Client: The target is SufU, an Fe-S cluster assembly sulfur transfer protein from Roseivirga: MNKALQSLYKEVILSRAKVPRYECKAPDLVPTVEAYNPLCGDKFYLYVSIEDGVFKELKFSGFGCSISKASTDVMCDALSHKTIQEGLLIIDTFLELIDDKSSVSPEQLTDSKELLAFAAARDFPERKTCANLGWEALRLHLQSL

The starting minibinder is: SYEELLEMFEELIEIDFDDIDEAIEAFVELEFALYEQDDTPEIRRLRRQVREHYREYEEYRFR

Computed backbone of the complex, before any changes:
């Protein structure tokens, strides 16, 4: 893991934690997906609007660490206006980016700097759990459709 | 070390919730340092305390 990647990772986390683009209180919305880590108590609700097989709006609410919030915010951004099939591919790419057993270098998986940044979590099991929380929950939901 | 992480946490809890940039930077720095530690009971407890404080911070900001 190179130092430039670790610096990019911290920068992305800080940026999204300071200015979350897709976080809401959502008092009037019914959550589509719940993402919950029972070991630490992190819980996010996802609010996903799909029309004609396309993500029209994604938002989230809940409580977690800065890493899980930043990762979920990046997910919402990356999937916005994608088809379900494109979204599943992006999710699978992200999960492989942070998989320490993957034989593919992170730079070969994506040109997106914000996704690439999370490859810095590969060597840290607790960071992976935080980063994956929303992505895994959404993948399971999409696969059930 | 655990003692150094405790000092970071003690500094973090004294940051005014209105000092948003300072608070977020301190949360991120401490979370990164905690996730680099071995998973001991002491470290797990401190991780939970930090997460609880982050929740208090967010409740302050968003309510």
């Amino acid at each position: 893991m190179n130092k430039a990647l670790q610096s990019l990772y911290k920068e992305v986390i800080l940026s999204r934690a300071k200015v979350p683009r897709y976080e809401c209180k959502a008092p009037d919305l019914v959550p589509t997906v719940e993402a919950y880590n029972p070991l630490c108590g992190d819980k996010f609700y996802l609010y996903v609007s799909i029309e004609d097989g396309v993500f029209k709006e994604l938002k989230f609410s809940g409580f977690g660490c800065s890493i899980s919030k930043a990762s979920t915010d990046v997910m919402c951004d990356a999937l916005s206006h994608k088809t379900i099939q494109e979204g599943l591919l992006i999710i699978d790419t992200f999960l492989e980016l942070i998989d320490d057993k993957s034989s593919v270098s992170p730079e070969q998986l994506t040109d997106s700097k914000e996704l690439l940044a999370f490859a810095a979590a590969r060597d840290f099991p607790e960071r992976k759990t935080c980063a994956n929380l929303g992505w895994e929950a959404l993948r399971l939901h999409l696969q059930s459709l | 070390s655990y003692e150094e992480l405790l000092e970071m946490f003690e500094e973090l809890i004294e940051i005014d919730f209105d000092d948003i940039d300072e608070a977020i930077e301190a949360f991120v720095e401490l979370e990164f340092a905690l996730y680099e530690q071995d998973d001991t009971p002491e470290i797990r407890r401190l991780r939970r305390q930090v997460r609880e404080h982050y929740r208090e911070y967010e409740e302050y900001r968003f309510r």

Where do they meet?

Consultant: The binder's second and third helices cover a site that includes the target's nonpolar I13, L14, I67 and F124, its C65 and S66, and its charged K10, K18, D42, K69 and R127. All structures and binding changes here are computed, not measured.

Client: Rank E to D at position 29 against the starting binder. Which binds more strongly?

Consultant: Neither; the predictions look equivalent, so the start remains the working design. The shorter acid still forms the salt bridge to target K10.

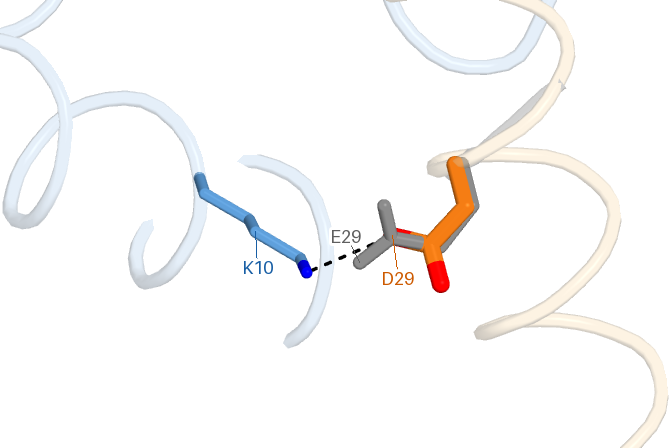
E to D at position 29 beside target K10, with the old side chain gray, the new one orange and target residues blue. Only one of the repeated predictions is pictured each time, with dashes for its possible hydrogen bonds; the text counts only contacts that most of the models share.

Client: Does E to Y at position 36, with E to D at position 58, improve binding?

Consultant: Yes, predicted binding goes up, and this becomes the working design. Position 36, on the second helix, trades a salt bridge to target R127 for packing against Q6, while still touching F124. On the third helix, D58 keeps the bridge to target K69. The aromatic ring may cover the surface better, but neither mutation is tested alone.

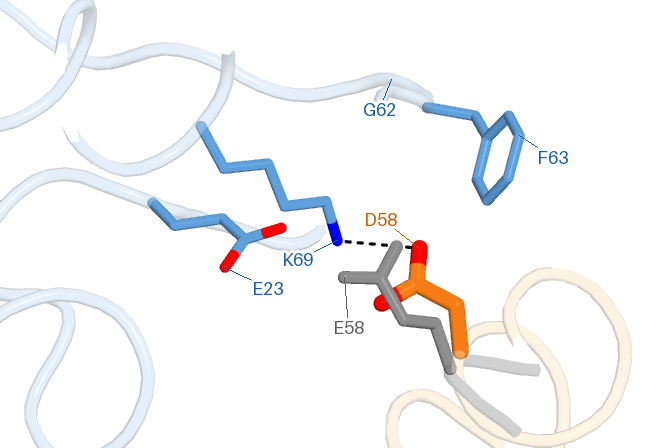
E to D at position 58, with target E23, G62, F63 and K69.

Client: Do Y to E at position 36 and Y to R at position 54 make a better or worse binder?

Consultant: A worse one, as modelled. Position 36 loses its packing on target Q6 and F124. R54 gains a hydrogen bond to the target's G64 backbone, but leaves F63 and C65 and brings positive charge near K69. Either change could be responsible.

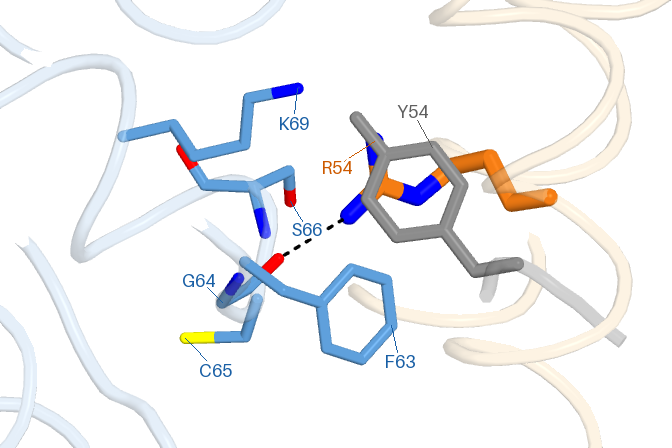
Y to R at position 54, with target F63 through S66 and K69.

Client: If we swap in Y to L at position 35, does the binder hold on differently?

Consultant: Yes, it is predicted to hold on better, and we carry this forward. Leucine keeps the packing against target I67, F124 and R127, giving up Y9 and a backbone hydrogen bond to R127. Meanwhile, binder Y36 gains a hydrogen bond to target Q6. A compact nonpolar side chain seems to fit more comfortably here.

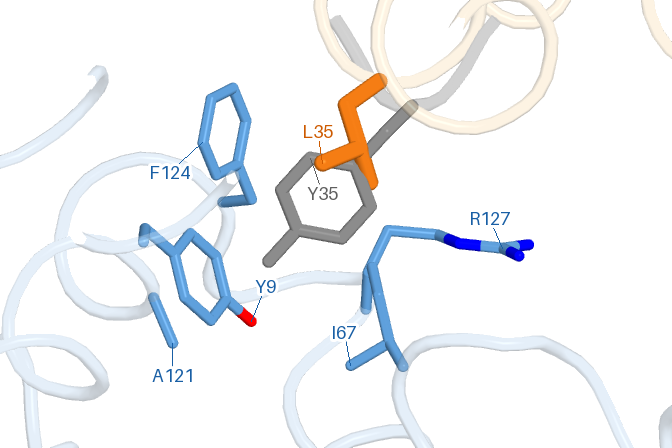
Y to L at position 35, among target Y9, I67, A121, F124 and R127.

Client: True or false: F to S at position 32, with R to L at position 51, favors binding.

Consultant: False; the pair is predicted to disfavor it. Binder F32 lies against target Y9, K10 and I13, a patch that small, polar serine hardly reaches. L51, on the third helix, replaces a salt bridge to target D42 and backbone hydrogen bonds with packing along F63, G64 and C65.

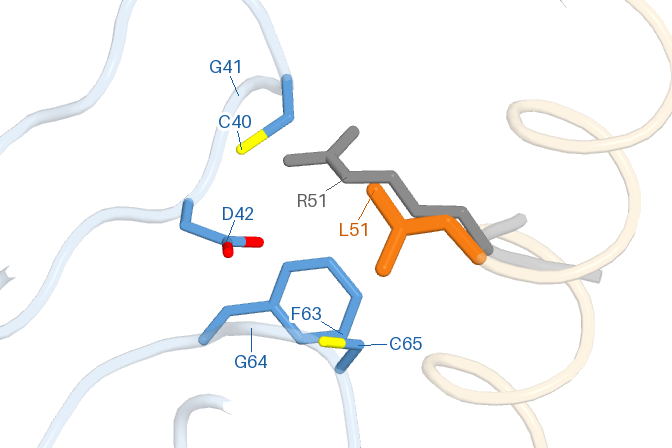
R to L at position 51, with target C40 through D42 and F63 through C65.

Client: How does R to M at position 51 alone change affinity?

Consultant: It probably leaves predicted affinity unchanged, so we keep arginine. Methionine makes the same trade as leucine, suggesting that the bridge to target D42 is dispensable and that losing binder F32 hurts the previous design.

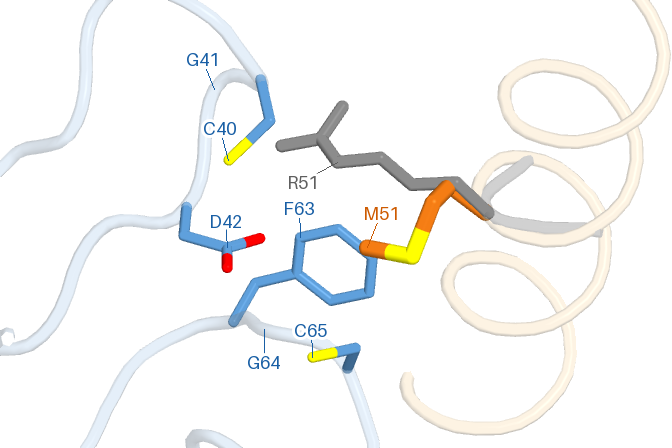
R to M at position 51, near target C40, D42, F63 and C65.

Client: Which is stronger, the working design or one with E to A at position 29 and R to K at position 51?

Consultant: Neither, by prediction. Lysine preserves the bridge to target D42, while alanine loses the one to K10, which therefore looks optional too.

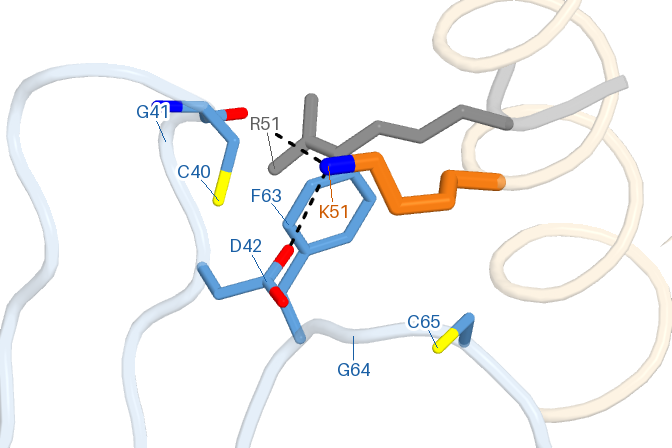
R to K at position 51, near target C40, D42, F63 and G64.

Client: Does E to Q at position 25, plus F to W at position 32, help?

Consultant: No, it is expected to bind worse. Neutral Q25 loses the salt bridge to target K18 and only grazes L14. The bulkier W32 touches target Q6 instead of I13, and binder Y36 stops packing against Q6. Lost charge, crowding or both could explain it.

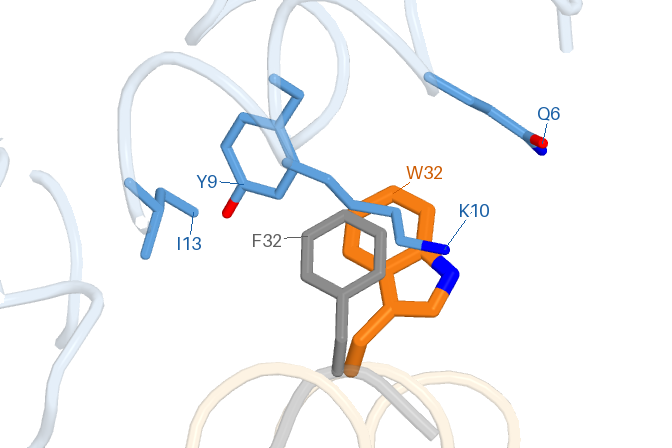
F to W at position 32, with target Q6, Y9, K10 and I13.

Client: Better or worse with L to W at position 35 and R to Q at position 51?

Consultant: Far worse, in the prediction. Tryptophan adds contacts with target Y9 and A121, and Q51 makes a hydrogen bond to D42 in place of the salt bridge. Since position 51 tolerates other changes, I suspect W35 is too bulky despite touching more.

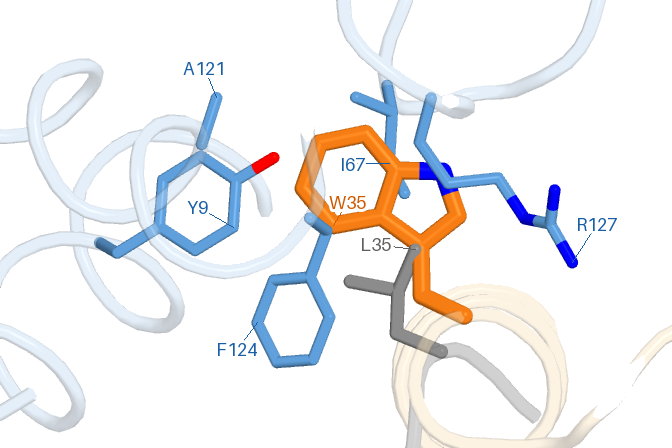
L to W at position 35, among target Y9, I67, A121, F124 and R127.

Client: With E to Q at position 29 and D to Q at position 58, does the hold change?

Consultant: Not really; the modelled hold is the same. Hydrogen bonds replace the salt bridges to target K10 and K69, and Q58 also reaches F63 and the G64 backbone. Neutral polar partners apparently suffice for these lysines.

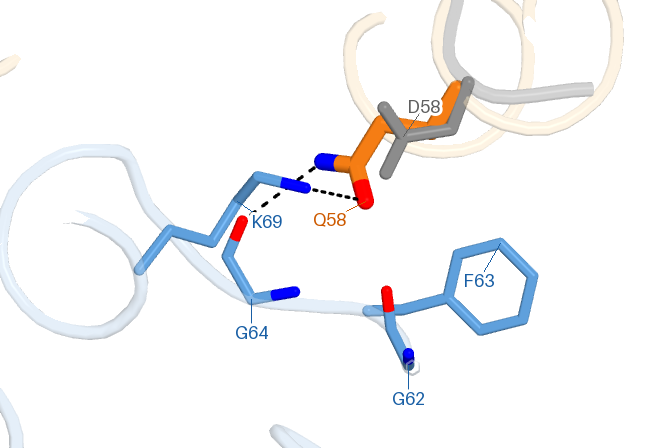
D to Q at position 58, with target G62, F63, G64 and K69.

Client: True or false: R to N at position 51, with R to T at position 61, favors binding.

Consultant: False; predicted binding is about the same. The shorter side chains scarcely touch the target, losing the bridges to its D42 and E23. Removing R61 also takes a positive charge away from target K69, which may compensate.

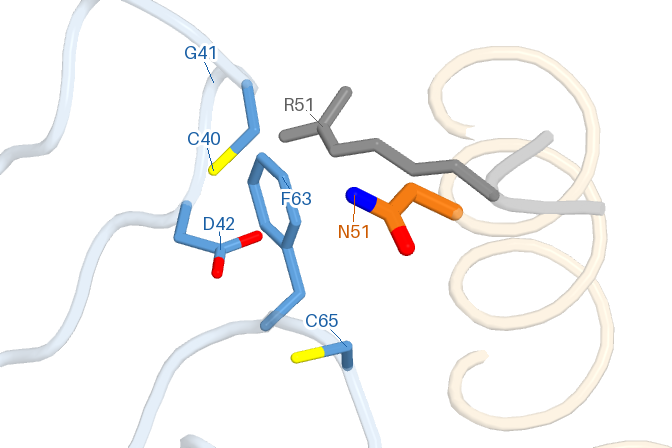
R to N at position 51, near target C40, D42, F63 and C65.

Client: What does L to I at position 46 do to affinity?

Consultant: Probably nothing, going by the prediction. Neither side chain at this third-helix position makes steady contact with the target.

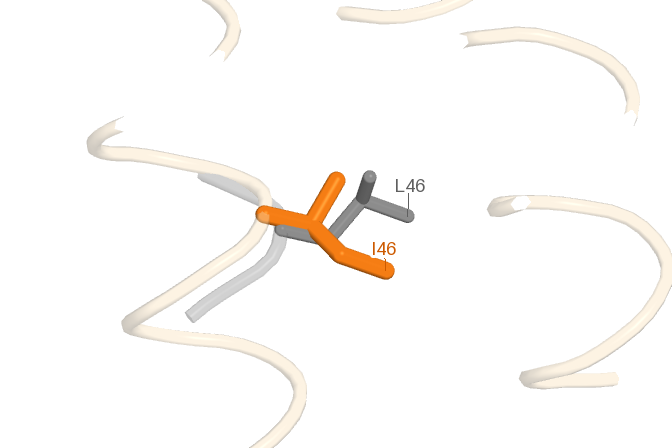
L to I at position 46, with no target residue close enough to draw.

Client: Rank E to H at position 29, with E to M at position 31, against the working design.

Consultant: The working design is predicted to bind far more strongly. The variant has no reliable placement, so its contacts can't be read. Binder E31 normally forms hydrogen bonds to the backbone and side chain of target S66, which methionine cannot replicate. With position 29 otherwise tolerant, that loss is the likelier cause.

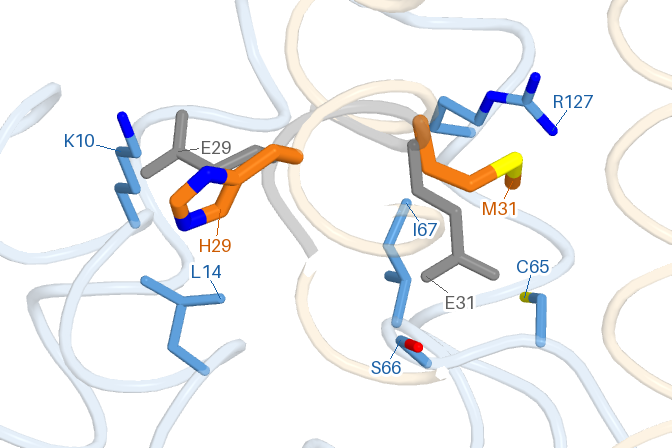
E to M at position 31 and E to H at position 29, with target K10, L14, C65, S66, I67 and R127.

Client: Do E to A at position 31 and F to V at position 32 improve binding?

Consultant: No, computed binding is far worse. Alanine touches target I67 but loses the hydrogen bonds to S66, and valine retains only K10 of the phenylalanine's patch. Both losses plausibly matter, though their shares are unknown.

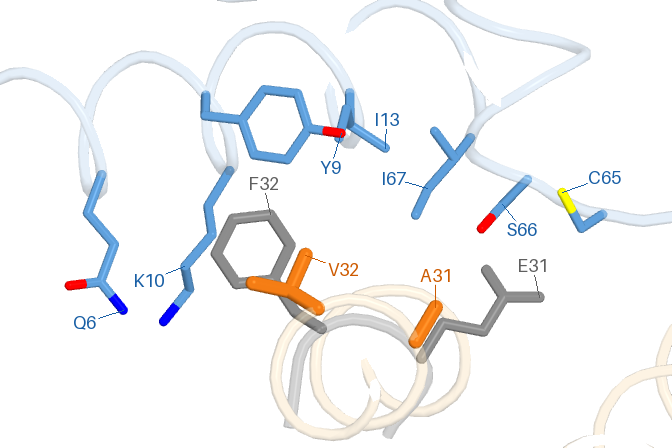
E to A at position 31 and F to V at position 32, with target Y9, K10, I13, S66 and I67 among the neighbors.

Client: Does A to L at position 23, with E to D at position 29, give a better or worse binder?

Consultant: A better one, as predicted, and it becomes the working design. D29 keeps the bridge to target K10, and position 23 has no steady target contact before or after. Elsewhere, binder F32 gains target I67 and binder F62 gains target C24. D29 alone looks neutral in the starting binder, so leucine may subtly adjust the helices, but the contacts don't settle it.

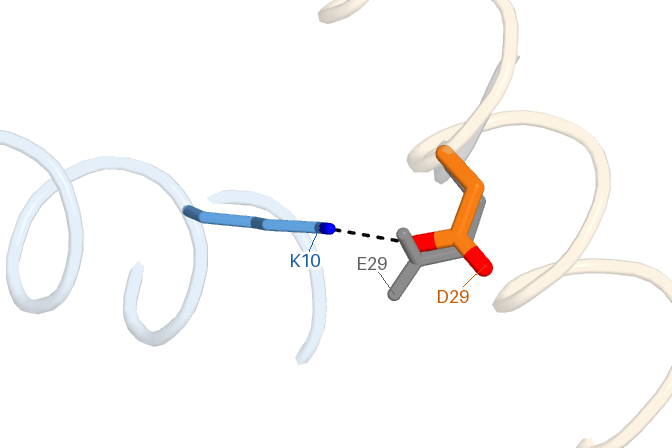
E to D at position 29, beside target K10.

Client: If we swap in L to H at position 35, does the hold differ?

Consultant: Yes, the predicted hold weakens. Histidine touches the same target I67, F124 and R127, but its polar ring probably suits this largely greasy spot less well. Binder E25 also loses its bridge to target K18.

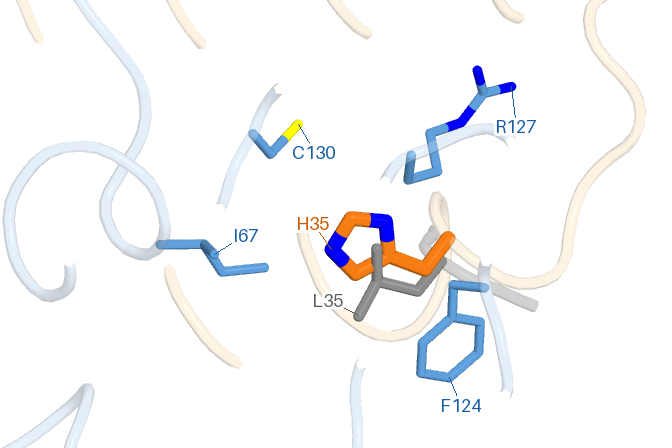
L to H at position 35, with target I67, F124, R127 and C130.

Client: Which design is best overall, and what does this target want?

Consultant: The one carrying L23, D29, L35, Y36 and D58, predicted to bind far better than the start: SYEELLEMFEELIEIDFDDIDELIEAFVDLEFALLYQDDTPEIRRLRRQVREHYREYDEYRFR

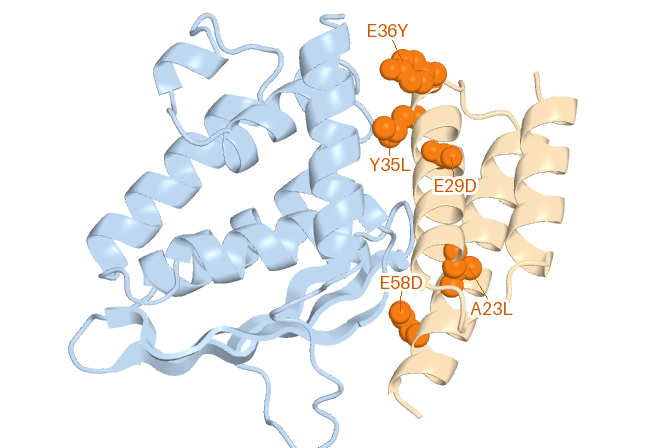
The final complex, with the target pale blue, the binder pale orange and side chains that differ from the start as orange spheres.

The predictions favor an interface carried by the binder's second helix: E31 making hydrogen bonds to target S66, F32 covering target Y9, K10 and I13, and a compact, nonpolar L35 against target I67, F124 and R127. Of these, only position 35 is tested alone. Paired mutations also support keeping aromatic Y36 and Y54, an acid at 25 facing target K18, and L23.

The salt bridges from binder positions 29, 51, 58 and 61 look negotiable. The predictions argue against removing the hydrogen bonding at 31, shrinking or enlarging F32, and placing a bulky or polar ring at 35.